Tuning a nanobody against barstar

The target is barstar, the inhibitor of the ribonuclease barnase, here from Micromonospora, and the starting design is a 112-residue nanobody.

Target sequence: MTVCRDAAPELPGATVLSGATARTRPALFAALAGALTLPAHLGSTWDALSDVLRDRLDAGPLTLLIIDAGELLVDEPTGQYALLFAVFGDLATSAPHPLRVVLHGASPADR

Starting design: EVQLVESGGGLVQAGGSLRLSCVASGITISDHDMAWYRQPPGNERDWVATIGRRIINYADSVKGRFTVSRDNAKNTLYLQMNSLEPEDTATYYCWDGDERIWGQGTLVTVSS

Backbone model:
Amino acid sequence: MTVCRDAAPELPGATVLSGATARTRPALFAALAGALTLPAHLGSTWDALSDVLRDRLDAGPLTLLIIDAGELLVDEPTGQYALLFAVFGDLATSAPHPLRVVLHGASPADR
Amino acid sequence: EVQLVESGGGLVQAGGSLRLSCVASGITISDHDMAWYRQPPGNERDWVATIGRRIINYADSVKGRFTVSRDNAKNTLYLQMNSLEPEDTATYYCWDGDERIWGQGTLVTVSS
Repeated sequence: MTVCRDAAPELPGATVLSGATARTRPALFAALAGALTLPAHLGSTWDALSDVLRDRLDAGPLTLLIIDAGELLVDEPTGQYALLFAVFGDLATSAPHPLRVVLHGASPADR
Repeated sequence: EVQLVESGGGLVQAGGSLRLSCVASGITISDHDMAWYRQPPGNERDWVATIGRRIINYADSVKGRFTVSRDNAKNTLYLQMNSLEPEDTATYYCWDGDERIWGQGTLVTVSS
């Protein structure tokens, strides 16, 4: 995972998601489903997200650029942000194609 | 109506153990991300542990001492707390991350 402190990077081919539209887990899942053109029945659990992203990574690499990252999951109880990055970390080590996550506007260490 | 009811709290000496229970009704807990949180006196509610179908994760402060588990037949979530420290004193809450529902809490007091 990469944290960028400068102006929002331009990453051609990256899937872009705004933390401002993903302040809760349901909003995050809806935003990801839209951005990745996923089925409407994505599911709502962390394991469902992991399964869907793993299936996407079977088809090729994925770069996620999360802008406004300081707002990501801020309306969830504590620990939910850490669970999201546990999912990303597991995928980065176990999926067949690389997952890159680039955060703009915040650091995972901040939460 | 979805309800979560915690029990098993009480007074325990440092180094002791307790098992908390959370009985769920109106949902099937095996299909949801379930979690334990705690609120120390005068402080914010802090995450303790989460259990989903495959994902299990713990706050660093409790790793190795606490174990989250469930009994699907009883629709009950558990928190086994070992090697308790006075800093573990808090009201412990069960949370359903899918329904976004909290239980009423159970108080754990760890004395030195």

The structures are predicted, and every effect comes from a computed assessment of the interface, not from a measurement. Numbering runs sequentially along each chain and follows no antibody scheme.

The nanobody sits on barstar using all three CDR loops and part of its framework. D33 in CDR1 forms a salt bridge with target R25. CDR2 runs past target W46 and D47, with its R54 pairing with target D47 and D51. CDR3 reaches target R25, S44 and E76, while its W95 lies against target P77 and Q80. Framework residues Y37, W47 and W102 cover the target stretch from P77 to Q80, and binder W47, T50 and N57 meet target L83.

Each mutant is built on, and compared with, the best design so far, called the template. All edits are in the binder.

1. G97A, in CDR3, gives a far better predicted binder. The glycine backbone hydrogen-bonds to target R25, whereas alanine only brushes that residue, so the contacts do not explain the gain. A97 goes into the template.

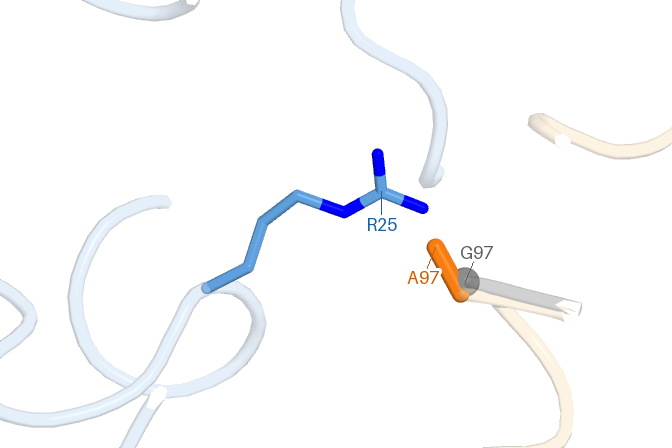
G97A beside target R25, with the old side chain in gray, the new one in orange and the target in blue. These views use one predicted model apiece and draw its polar contacts as dashes; the description keeps to bonds found in a majority of the models.

2. D98N, next along CDR3, is predicted to strengthen binding greatly. The aspartate makes a salt bridge with target R25 and a hydrogen bond to target S44. Asparagine hydrogen-bonds to both and adds a bond to the S44 backbone. An amide of about the same size can donate hydrogen bonds as well as accept them, which may suit this target loop better than a second negative charge near R25. N98 is carried forward.

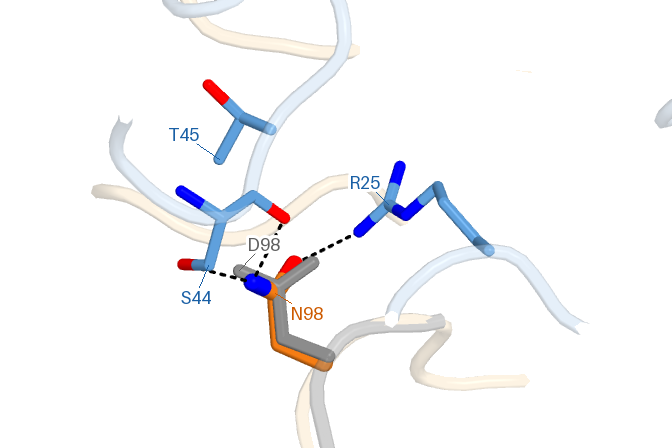
D98N with target R25, S44 and T45.

3. With D33Q in CDR1, predicted binding is far weaker. D33 pairs with target R25, rests against target T45 and hydrogen-bonds to the backbone of target W46. Glutamine is longer and uncharged, so it probably cannot reproduce that arrangement. The mutant cannot be placed reliably on barstar, leaving no new contacts to inspect, and the template keeps D33.

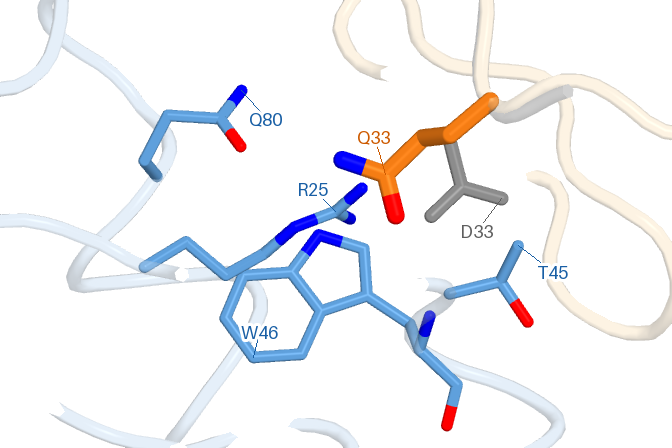
D33Q overlaid on the template's pose, with target R25, T45, W46 and Q80.

4. G52E, A97S and N98E together make a much poorer predicted binder, whose position on the target is uncertain. In the template, G52 grazes target D47, A97 grazes target R25, and N98 bonds to target R25 and S44. Glutamate at 52 could bring both bulk and charge repulsion next to D47, while glutamate at 98 removes the amide donor. The three effects cannot be separated, and none of the edits is kept.

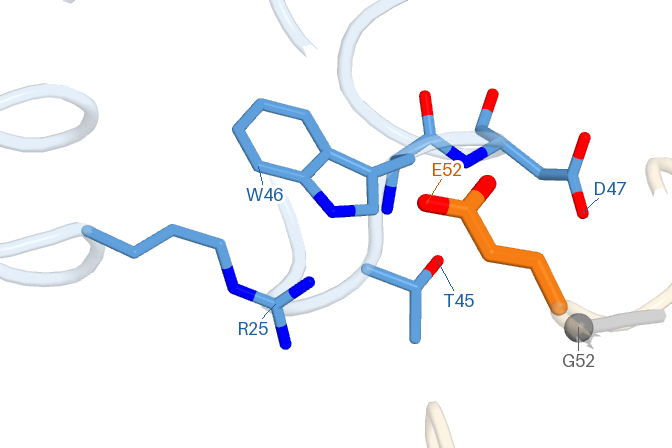
G52E overlaid on the template's pose, near target R25, T45, W46 and D47.

5. Combining D33A, R54D and I55D is predicted to weaken binding sharply. The edits remove the binder's charged partners for target R25, D47 and D51, along with the isoleucine that lies against target W46. They also put two acids into a loop facing an already acidic patch. Repulsion is plausible, but no dependable model of the complex emerges to check it against. The template stands.

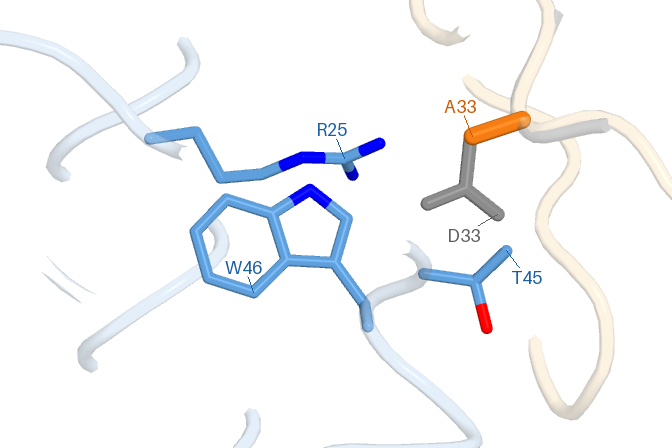
D33A from this combination, overlaid on the template's pose with target R25, T45 and W46.

6. D33A on its own is a far poorer predicted binder, again without a trustworthy placement. A methyl group can supply neither the salt bridge to target R25 nor the side-chain hydrogen bond to the target W46 backbone. Since both a shorter and a longer neutral residue fare badly, aspartate's charge and reach seem to matter here. This edit could account for mutant 5 by itself, so that result says little about R54D or I55D. D33 stays.

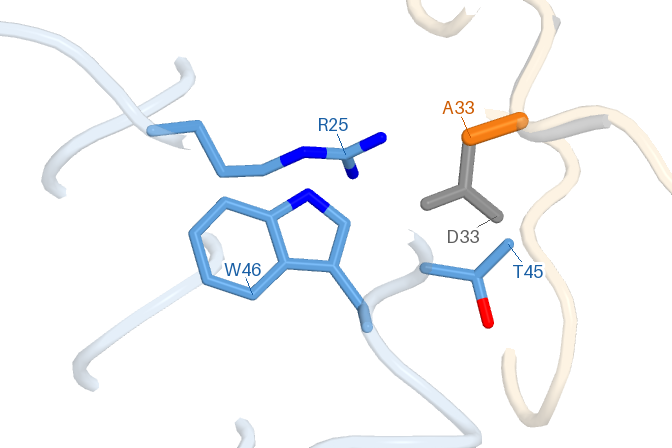
The single edit D33A overlaid on the template's pose, with target R25, T45 and W46.

7. I55R, W95N and N98Q leave predicted binding about the same. R55 keeps the contacts with target W46 and D47 and extends further, touching target V87, bonding to the backbone of target A86 and forming a salt bridge with target D90. N95 gives up tryptophan's contacts with target P77 and Q80, and Q98 retains only the bond to the target S44 backbone. Binder D33 also settles against target W46. Gains and losses may be cancelling, and the template is unchanged.

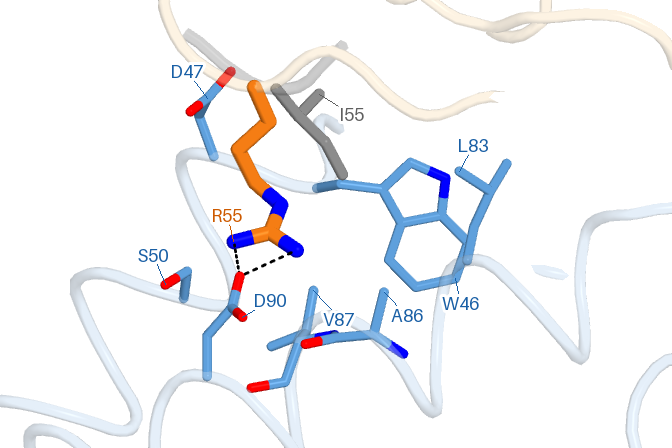
I55R with target W46, D47, A86, V87 and D90 among the residues drawn.

8. The mutant carrying D33N, N57W and N98Y is a much poorer predicted binder. It loses the charge that pairs with target R25 and puts large rings in place of small amides beside target L83 and S44. The earlier single edits at 33 make D33N a reasonable suspect, but it is not isolated here and the modelled complex is too uncertain to interpret. All three edits are dropped.

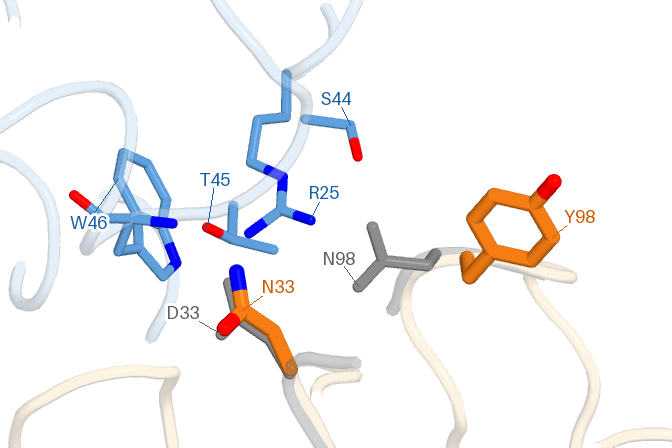
D33N and N98Y overlaid on the template's pose, with target R25, S44, T45 and W46.

9. Predicted binding is far weaker with G52Y, R54K and A97Q, and no reliable binding arrangement is found. Lysine preserves the positive charge facing target D47 and D51, though with a different shape. The other two edits put much larger side chains where small residues skim target D47 and R25. Crowding is a possible cause, but no single edit can be blamed. The template stays as it is.

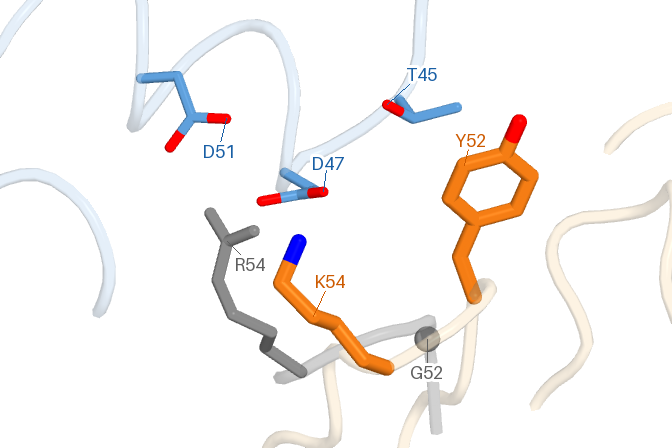
R54K and G52Y with target T45, D47 and D51.

10. N57K, A97G and R100P together make little difference to predicted binding. K57 still touches target L83, reaches target A86 and gains a salt bridge with target D90, while P100 loses arginine's salt bridge with target E76. At target R25, the backbone bond from binder G97 returns and the bond from binder N98 disappears. This looks like an even trade, although it is notable that undoing G97A costs nothing overall in this company. The edits are not adopted.

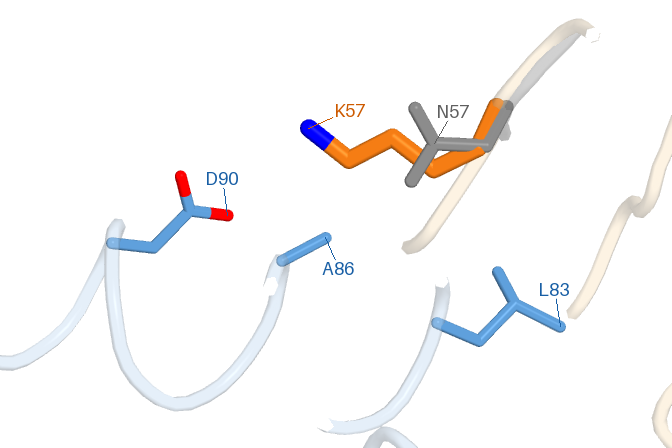
N57K with target L83, A86 and D90.

11. R54Y, in CDR2, is predicted to weaken binding a great deal. Tyrosine still lies against target D47 and keeps its backbone hydrogen bond to it, but the salt bridges to target D47 and D51 are gone. A new contact between binder D33 and target W46 does not make up the difference. The edit both removes a charge and sets a rigid, bulky ring against a polar patch, so the lost salt bridges need not be the whole cause. R54 remains.

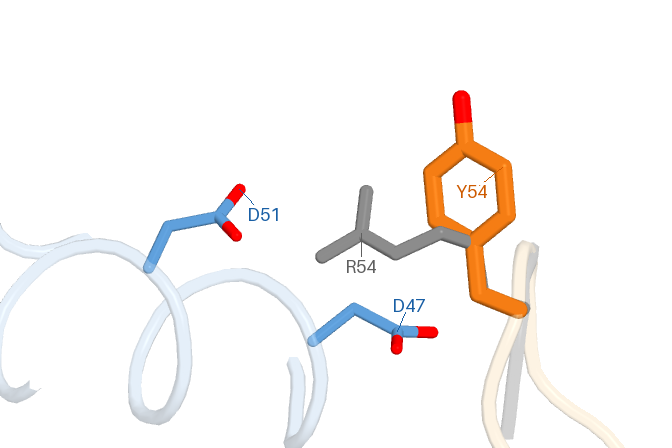
R54Y beside target D47 and D51.

12. R53E, N57L and R100Y yield a better predicted binder. Position 53 bonds to target D47 through its backbone, and that bond survives the charge reversal. L57 spreads across target A82, L83 and A86, a nonpolar helix face well suited to leucine, where asparagine touches only L83. Y100 replaces the salt bridge to target E76 with a hydrogen bond and close packing. Elsewhere, binder I55 gains contact with target L83 as binder W47 loses it, R54 adds a bond to the target D47 backbone, and N98 lets go of target R25. Better nonpolar coverage may explain the gain, but the credit belongs to the set, and all three edits enter the template.

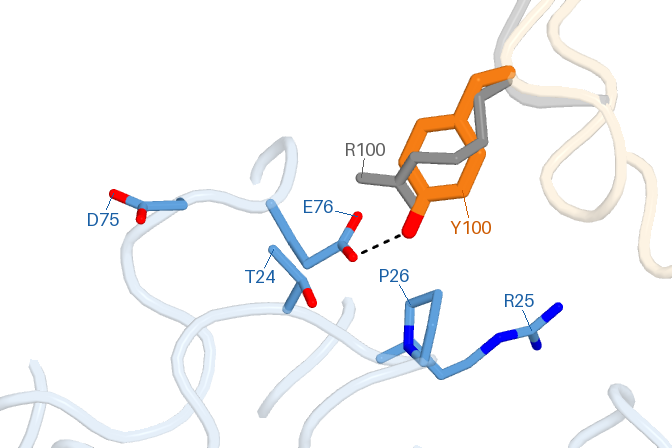
R100Y with target T24, R25, P26, D75 and E76.

13. W95T, in CDR3, makes predicted binding much weaker. Tryptophan lies against target P77 and Q80, while threonine finds no lasting contact and the nanobody shifts. Binder D33 loses its salt bridge to target R25 and its contact with target T45, Y37 leaves target P77, and E53 ends up near the like-charged target D47. Binder W47 picks up target L83 and A86, to little avail. Because asparagine at 95 is tolerated within mutant 7, the trouble may lie in threonine's branched shape and the shift more than in the missing ring. W95 is retained.

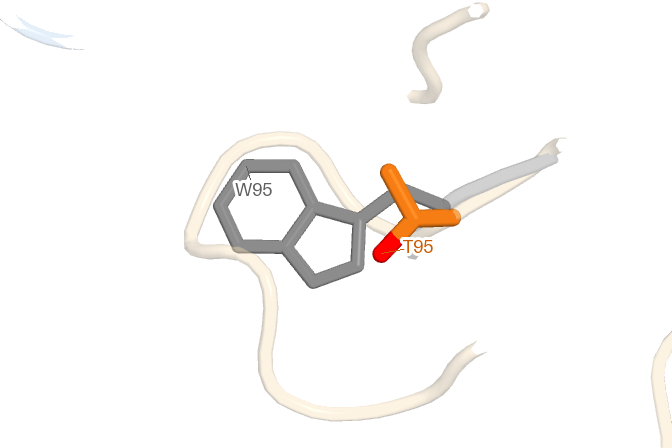
W95T, with the template binder overlaid on the mutant's pose.

14. W95H is about as good a predicted binder as the template. Histidine makes only glancing contact with target P77 and loses target Q80, while binder D33 gains contact with target W46 and the A97 backbone bonds to target R25. Tryptophan's full packing therefore appears dispensable as long as the rest of the interface stays in place. With no gain, the template keeps W95.

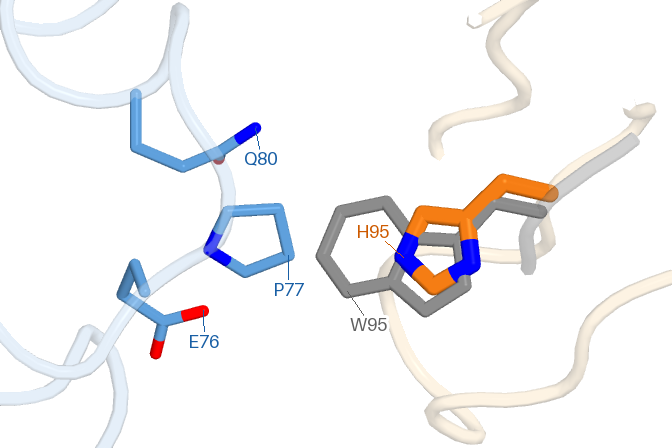
W95H with target E76, P77 and Q80.

15. Together, D33I, R54N and I55V are predicted to weaken binding severely, and the mutant has no convincing placement. Isoleucine cannot make aspartate's polar bonds to target R25 and W46, asparagine cannot form a salt bridge with target D51, and valine offers less surface to target W46 and L83. The result matches every other mutant that replaces D33, though it cannot assign blame among these three. None is carried forward.

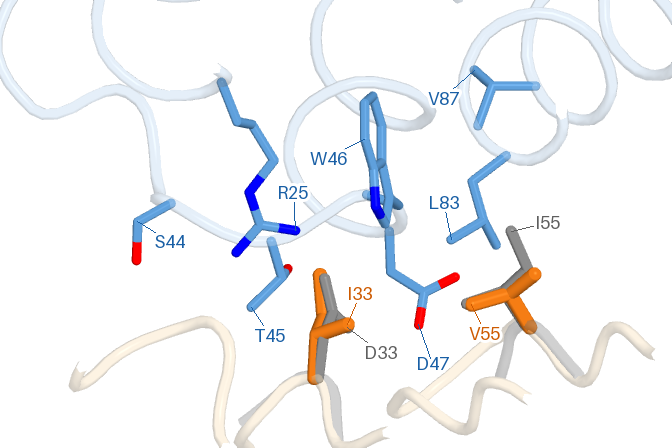
D33I and I55V overlaid on the template's pose, with target residues including R25, T45, W46, D47 and L83.

16. G52Y alone produces a far poorer predicted binder. Where glycine hardly meets target D47, tyrosine presses against target W46, D47 and L83 and hydrogen-bonds to the first two. Meanwhile binder D33 loses its salt bridge to target R25, its contact with target T45 and its bond to the target W46 backbone, taking up other contacts with target W46 and Q80. The ring seems to win its contacts by disturbing more valuable ones, which could also apply to mutant 9. G52 stays.

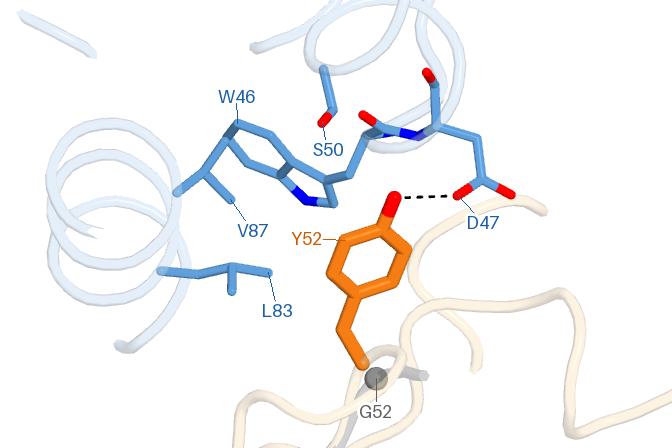
G52Y with target W46, D47, S50, L83 and V87, the template binder overlaid on the mutant's pose.

17. The reversion A97G has essentially no effect on predicted binding. Glycine regains its backbone bond to target R25, and binder D33 adds contact with target W46. Alanine's large advantage in the starting design thus does not show in this template, which suggests that it depends on the surrounding sequence. The contacts do not reveal why. A97 is left in place.

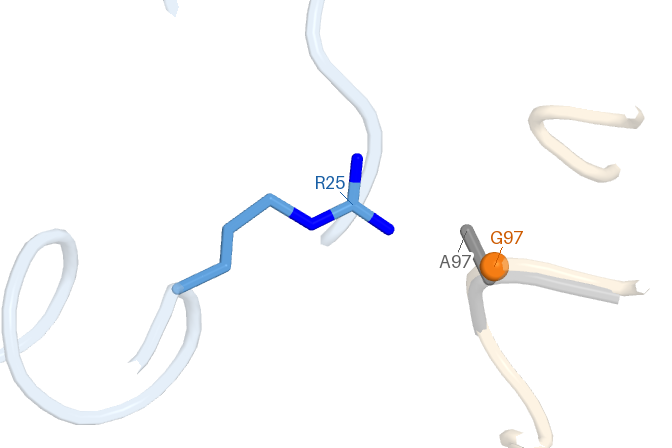
A97G beside target R25.

18. With R54N, predicted binding holds roughly level. Asparagine keeps its own backbone bond to target D47 and still rests against it, but loses the salt bridge to target D51 and the bond to the D47 backbone. A positive charge is apparently not required in this template. That points toward tyrosine's bulk as a problem in mutant 11, although the templates differ, and makes R54N an unlikely sole cause in mutant 15. The template keeps R54.

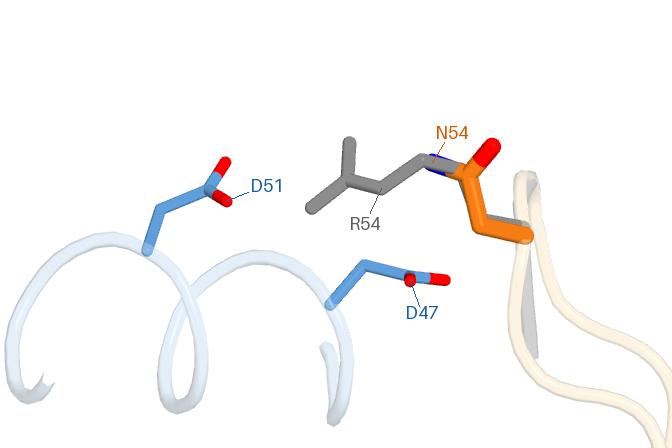
R54N beside target D47 and D51.

The best design overall is mutant 12, which differs from the start by R53E, N57L, G97A, D98N and R100Y. It is a far better predicted binder than the starting design, and its interface is modelled with confidence.

Final design: EVQLVESGGGLVQAGGSLRLSCVASGITISDHDMAWYRQPPGNERDWVATIGERIILYADSVKGRFTVSRDNAKNTLYLQMNSLEPEDTATYYCWDANEYIWGQGTLVTVSS

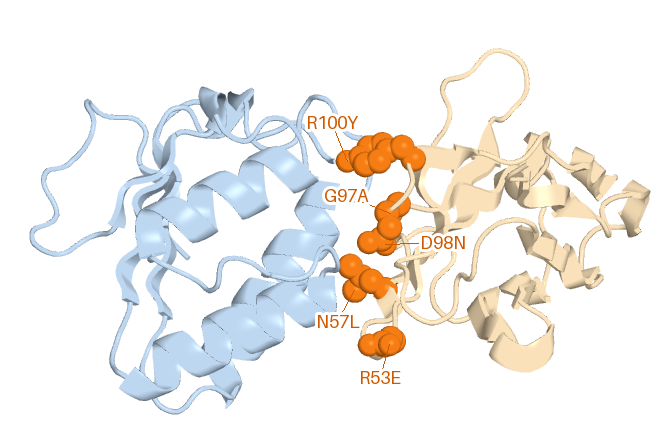
The whole final complex, with the target in pale blue, the binder in pale orange and the side chains that differ from the start as orange spheres.

So what does barstar want from this binder? The predictions most consistently favor aspartate at binder position 33, paired with target R25 and bonded to the target W46 backbone. Every mutant that replaces it or breaks that salt bridge has far weaker predicted binding. They also favor glycine at 52 and asparagine at 98, whose amide bonds to target S44. Position 97 does well with a small residue, alanine and glycine being comparable in the final background.

CDR2 holds target D47 largely through the backbone of binder residues 53 to 55, and either arginine or asparagine serves at 54. The best design covers the nonpolar patch around target L83 with T50, I55 and L57 and meets target E76 with Y100, although L57 and Y100 are supported only as a set with E53. Position 95, near target P77, accepts tryptophan or histidine. Framework Y37, W47 and W102 supply aromatic contacts along target P77 to A82, but no edit tests them.

The predictions argue against replacing D33, against a bulky residue at 52, and against tyrosine at 54 or threonine at 95. They favor added contacts only where the existing hold on target R25 and W46 is left intact.